The target is a stress-response A/B barrel domain-containing protein from Actinomycetes, and the sequence used here may be just one domain of it.

Target sequence: MIFHINRLTPKANLGDEQVEACLDLLREVGETCPAVKSYVVGPHPVEGFAYGAVFVIEDLDGYYEYLNHPAHLRLELEGIGLLARFEAFDLTDSDDPEIKAKIEQVQARHFAEHPEIAALVAQAASFTRPGGEG

The site lay on a helical stretch near the target's C-terminus, from Glu104 to Ala122, which mixes charged and polar side chains with alanines, a proline and a phenylalanine. The starting design was an 86-residue minibinder that faced it with helices 1 and 3.

Starting design: SEKEMKKILEELEKVLEKIKEELINAKSAKDVDEKLFEEAEKLFKKAKKELKELGDEVSDELYEMYKTARISLFGHEAVYYMFFKN

In silico complex, binder last:
């Protein structure tokens, strides 16, 4: 299992409707992506972030399907620019000693296939202060 | 000229496609030919010079090709530095 975790704070100038639309982009991924077995989107009352999401994914094939799913592409294209802070990381119960490198290779492949998204992530990383690596 | 800019952008698109294929298949920095990035940067600078000379006379199609190439080049560079160059 791979638990893909997002932590985020929307930009301060967004109204409640825009913040809810941002969270709905995350929910649409969980509701529509078959590779997502279960998901949570909600408050993350930890210093530096306002909200969090967890996506439960079975394996690396599912992880690649998740990254390239139309709802996830929309989340990346429309959602990244709405965030003041963003952090993503993975937890896994895999026994594979190479699992970290394999996850990173799947991520690199995703961004290489979508250079417009890679460009957005790189620009957001320069605006996202602590823990904002995309 | 528009013909010159289109020729440059078509060549740039071919180089960017080669970069994309290398990034998709790469396991480490040694799997990516940095000369392809150098060639893409040269072609992009040539296209930018042609765009500046054409000004408002550039077609919408050609301008979209230019913008797409700019984003693709920056995106591929970002992937290379984030995942391979460290």

All structures here were modelled, and all effects on binding are estimates that no experiment has tested. Each variant was made from, and compared with, the best design so far, called the parent.

## Variant 1: F83M

With F83M, predicted binding was much weaker. The binder's Phe83, on helix 3, had rested against target Gln107, Ala108 and Phe111, whereas the methionine variant could not be placed reliably. Methionine is hydrophobic too, so the flat, rigid ring was probably what mattered.

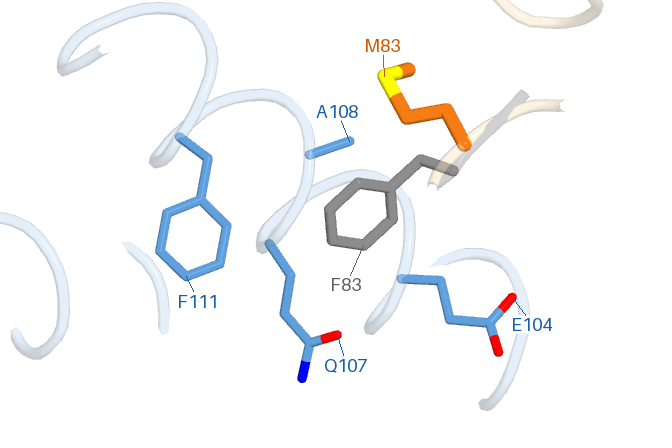
F83M laid onto the parent's pose near Gln107, Ala108 and Phe111, with the old side chain gray, the new one orange and target residues blue. Only one of the repeated predictions is pictured each time, with dashes for its possible hydrogen bonds; only those that persist from model to model count as bonds in the text.

## Variant 2: F74L/F83I

F74L/F83I was a far poorer predicted binder, with no dependable bound structure. It removed two rings from helix 3: Phe83, and Phe74, which had covered target Ala119, Ala122 and Gln123. Their separate effects could not be told apart.

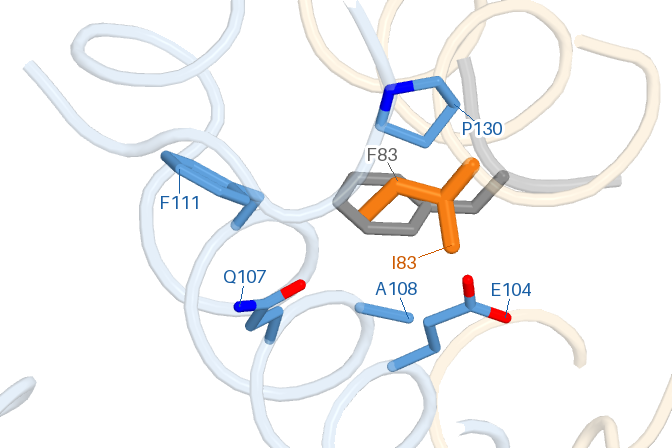
F83I beside target Gln107, Ala108 and Phe111.

## Variant 3: I24V/F83L

Predicted affinity fell sharply with I24V/F83L, and the binder's placement became uncertain. Ile24, on helix 1, had lain against target Arg109 and Glu113. Valine shortened that side chain, though losing the ring at 83 may have been damaging enough.

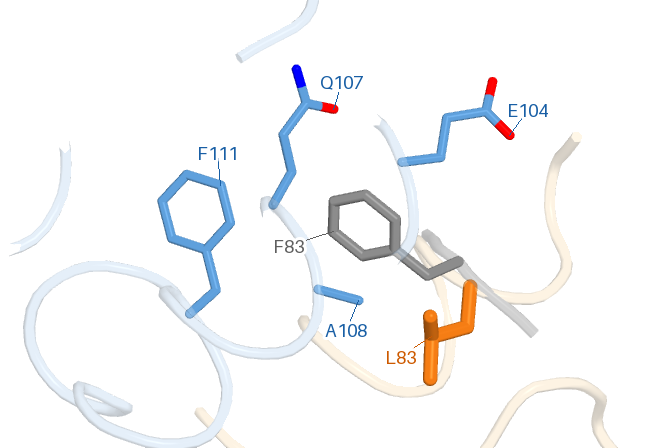
F83L laid onto the parent's pose near target Gln107, Ala108 and Phe111.

## Variant 4: I71L/F83M

Computed binding went far down with I71L/F83M. Ile71, on helix 3, had touched target Glu116, but the variant gave no trustworthy complex. F83M alone had done the same, so this said little about leucine at 71.

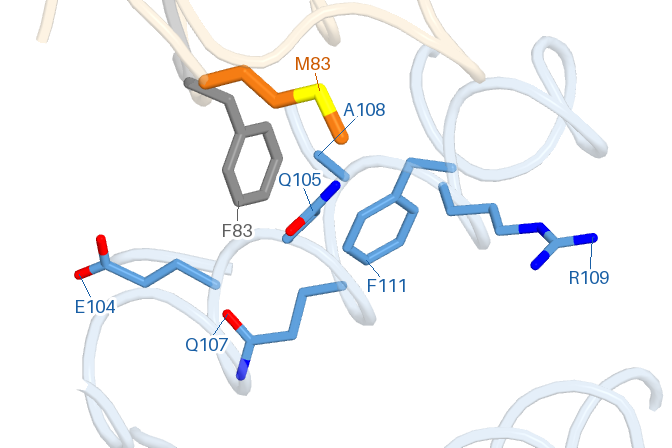
F83M laid onto the parent's pose among target Gln107, Ala108, Arg109 and Phe111.

## Variant 5: S72A/V79K

The modelled interaction got much weaker with S72A/V79K, and no clear binding mode emerged. On helix 3, Ser72 had only grazed target Pro115, while Val79 sat against Phe111 and Ala112. A long, charged lysine in that nonpolar patch seemed the likelier cause, although neither replacement was tried alone.

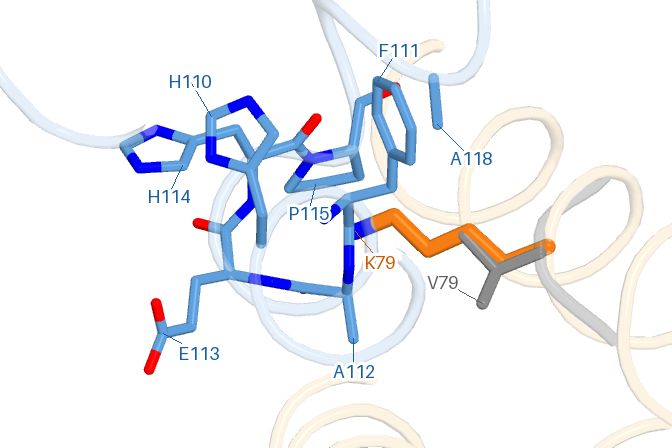
V79K laid onto the parent's pose near target Phe111, Ala112 and Pro115.

## Variant 6: I71T

I71T raised predicted affinity and became the parent. Threonine kept isoleucine's contact with target Glu116, and a smaller, polar side chain plausibly suits that acidic neighbor better. Elsewhere, binder Glu41 and Glu77 formed salt bridges with target Arg129, and binder Phe74 reached Phe127, so part of the gain may have been indirect.

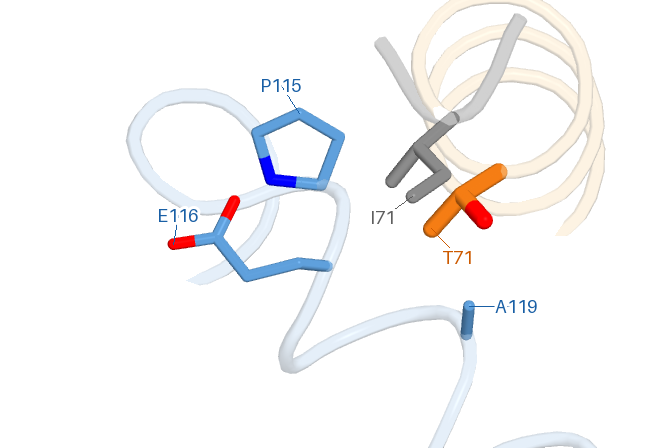
I71T beside target Pro115, Glu116 and Ala119.

## Variant 7: K20P/F44I

K20P/F44I made predicted binding far weaker. Lys20, on helix 1, had leaned on target Glu113, while proline only brushed Ala112. Position 44, on helix 2, had no lasting target contact either way. Target Ala112 also traded binder Val79 for Leu23. Proline may have distorted helix 1, besides removing a positive charge near a glutamate, but F44I could have contributed.

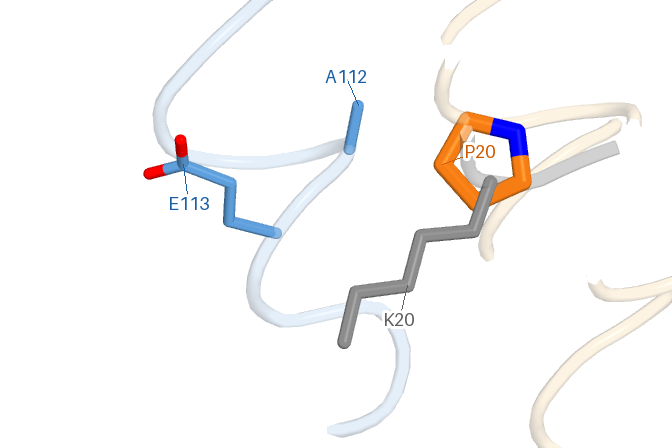
K20P next to target Ala112 and Glu113.

## Variant 8: L51S/S72T

L51S/S72T was a better predicted binder, and both replacements were carried forward. Position 51, on helix 2, made no consistent target contact before or after. Ser72 had by now settled against target Pro115, and threonine stayed there, its extra methyl perhaps fitting the proline ring more snugly. Target Ala112 switched from binder Val79 to Leu23, but that had also happened in variant 7, so it hardly explained the gain.

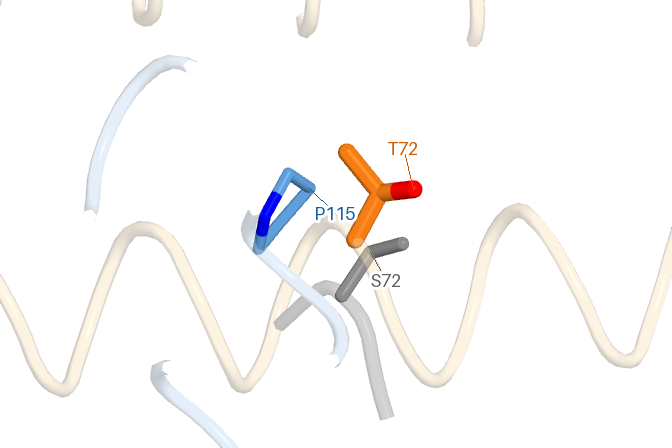
S72T against target Pro115.

## Variant 9: H76R/F83S

With H76R/F83S, computed binding went steeply down. His76, on helix 3, had rested on target Pro115, and the variant had no reliable docking position. Serine offers almost none of phenylalanine's nonpolar surface, which may have masked any effect of the arginine.

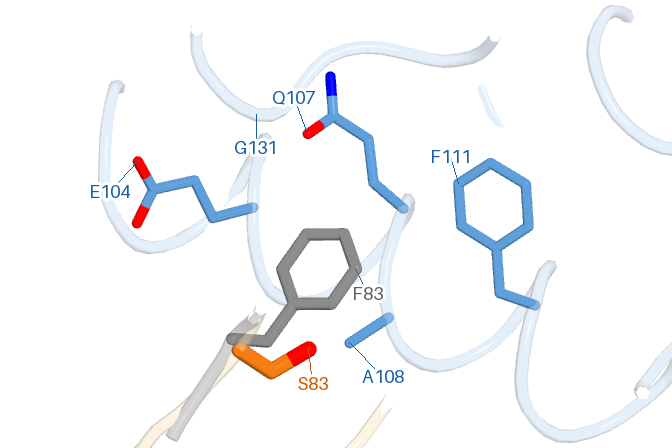
F83S laid onto the parent's pose near target Gln107, Ala108 and Phe111.

## Variant 10: F74R

Predicted affinity fell with F74R. Phenylalanine had spanned target Ala119, Ala122 and Gln123, whereas arginine merely skimmed Ala119. Binder Ala78 gained a contact with Ala118, which apparently did not make up for exchanging the ring for a long, positive side chain.

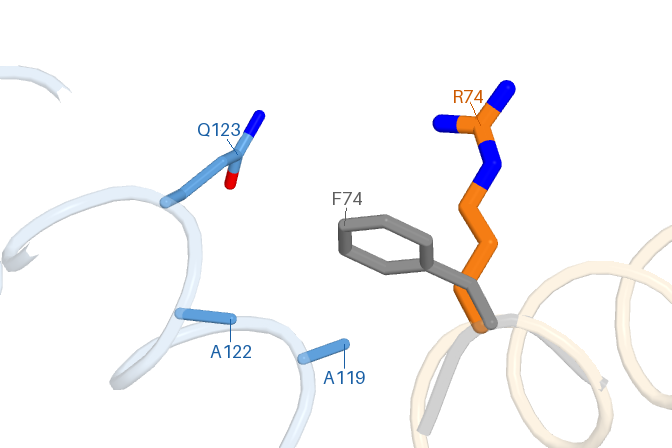
F74R near target Ala119, Ala122 and Gln123.

## Variant 11: F74D/V79T

The modelled interaction got stronger with F74D/V79T, making it the next parent. Like arginine, Asp74 kept only a glancing contact with target Ala119, and binder Ala78 again met Ala118. Thr79 held target Phe111 but gave up valine's contact with Ala108, while binder Met82 joined in on Phe111.

The ring at 74 was therefore dispensable in this combination. The contrast with F74R could reflect aspartate's size or charge, the threonine at 79, or both.

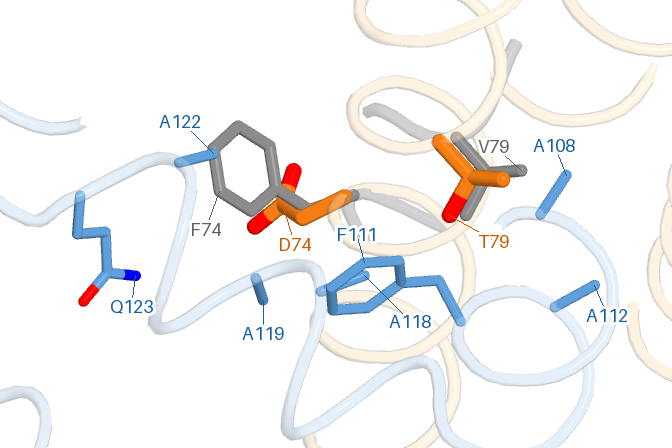
V79T and F74D facing target Ala108, Phe111, Ala119 and Ala122.

## Variant 12: H76D/F83V

H76D/F83V left predicted binding much weaker and the complex poorly defined. His76 had been lying against target Ala112 and Pro115, an unpromising place for a carboxylate, and valine removed the ring at 83. Either could have been responsible.

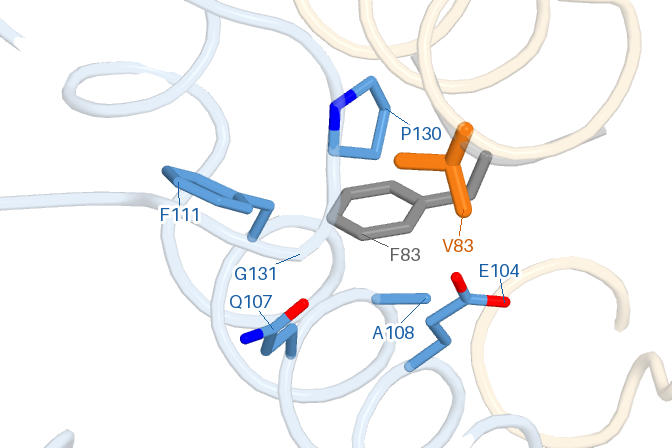
F83V laid onto the parent's pose near target Gln107, Ala108 and Phe111.

## Variant 13: F83L

F83L alone was a far poorer predicted binder. Leucine still reached target Gln107 and Ala108 but lost Phe111, and a new contact between binder Met82 and Ala118 did not compensate. This was the clearest suggestion that position 83 needs an aromatic ring to meet the target's own.

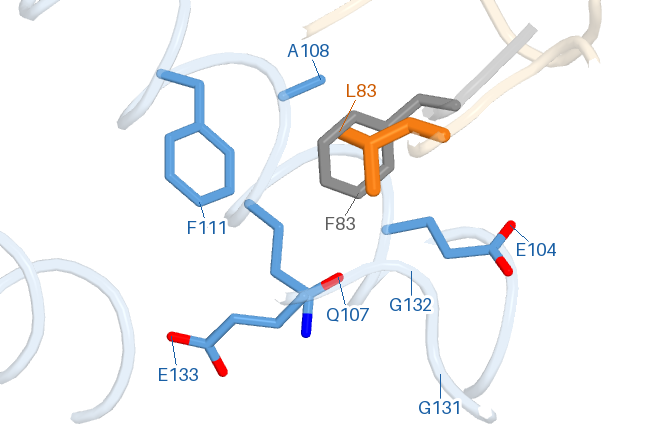
F83L beside target Gln107, Ala108 and Phe111.

## Variant 14: M82Q

Computed binding stayed about level with M82Q, and the parent was retained. Met82, on helix 3, had touched target Phe111, but the more polar glutamine found no regular partner. Binder Ala78 also left Ala118, so both contacts appeared to be minor.

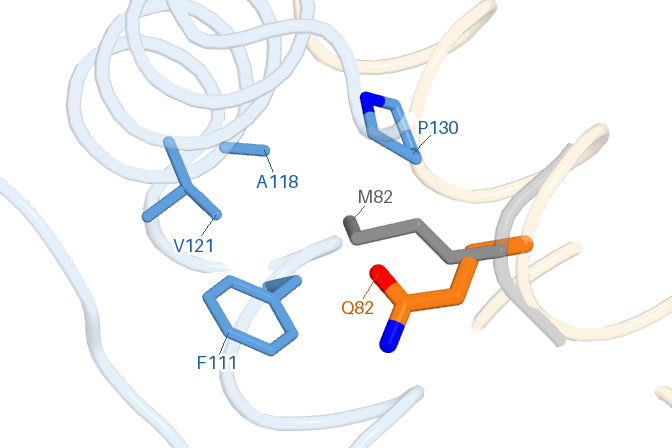
M82Q near target Phe111, Ala118 and Val121.

## Variant 15: H76M

H76M weakened the modelled interaction. Histidine had sat firmly against target Ala112 and Pro115, whereas methionine made only light contact with them, and binder Ala78 lost Ala118. A compact ring probably fits this spot better than a flexible chain.

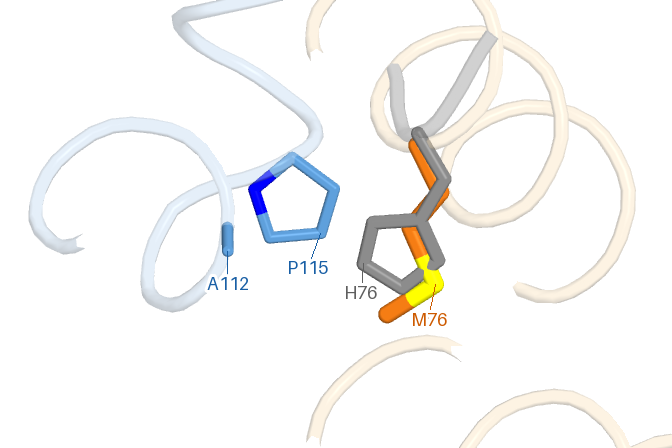
H76M beside target Ala112 and Pro115.

## Variant 16: I24V/F83Y

Predicted affinity was essentially unchanged with I24V/F83Y, so neither replacement was kept. Val24 preserved isoleucine's contact with target Arg109. Tyr83 retained Gln107, Ala108 and Phe111, added Glu104 and Pro130, and hydrogen-bonded to Gln107 and the backbone of Gly131, while binder Met82 lost Phe111. The added contacts brought no net benefit, but the result was consistent with a need for a ring at 83.

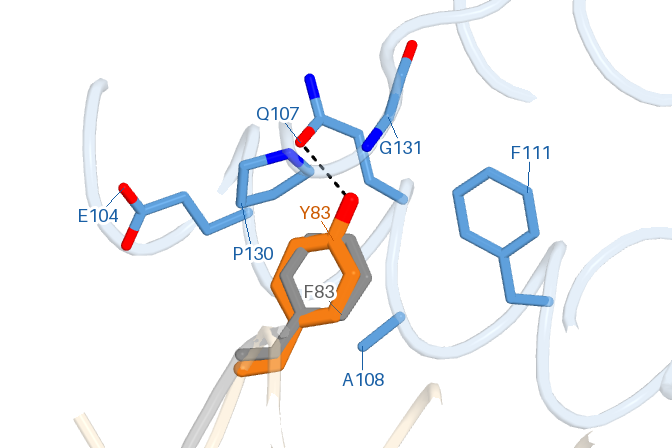
F83Y among target Glu104, Gln107, Ala108, Phe111, Pro130 and Gly131.

## The best design

The best design was variant 11, carrying L51S/I71T/S72T/F74D/V79T. It was a far better predicted binder than the starting design, with a confidently modelled interface.

Final design: SEKEMKKILEELEKVLEKIKEELINAKSAKDVDEKLFEEAEKLFKKAKKESKELGDEVSDELYEMYKTARTTLDGHEATYYMFFKN

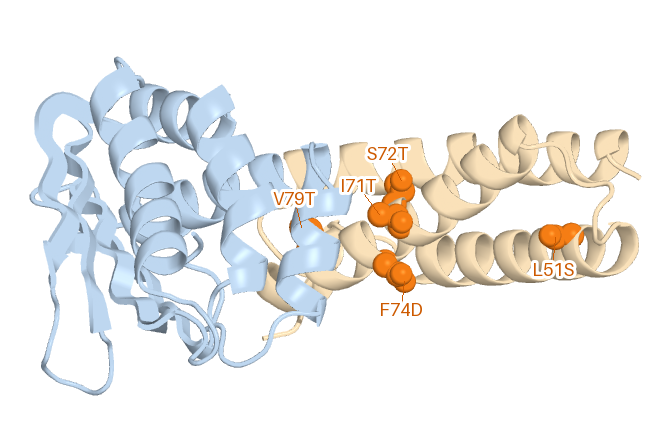
The final complex, with the target pale blue, the binder pale orange and the side chains that differ from the start as orange spheres.

## What this target wanted from a binder

Above all, the predictions favored an aromatic side chain at binder position 83, against target Gln107, Ala108 and Phe111. Tyrosine was tolerated alongside I24V, but every variant without a ring there fared far worse. They also favored histidine at 76, over Ala112 and Pro115, and threonine at 71, beside Glu116. Thr72 on Pro115 and Thr79 on Phe111 were supported only in their pairings with Ser51 and Asp74, respectively.

On helix 1, Lys20, Leu23 and Ile24 met target Glu113, Ala112 and Arg109, and a branched hydrophobic side chain seemed sufficient at 24. Binder Phe84 touched Ala108 but was never varied, while position 82 accepted a polar residue.

The predictions argued against nonaromatic residues at 83, methionine at 76 and arginine at 74. Proline at 20, lysine at 79 and charged residues at 76 also looked best avoided, though each was seen only together with another replacement.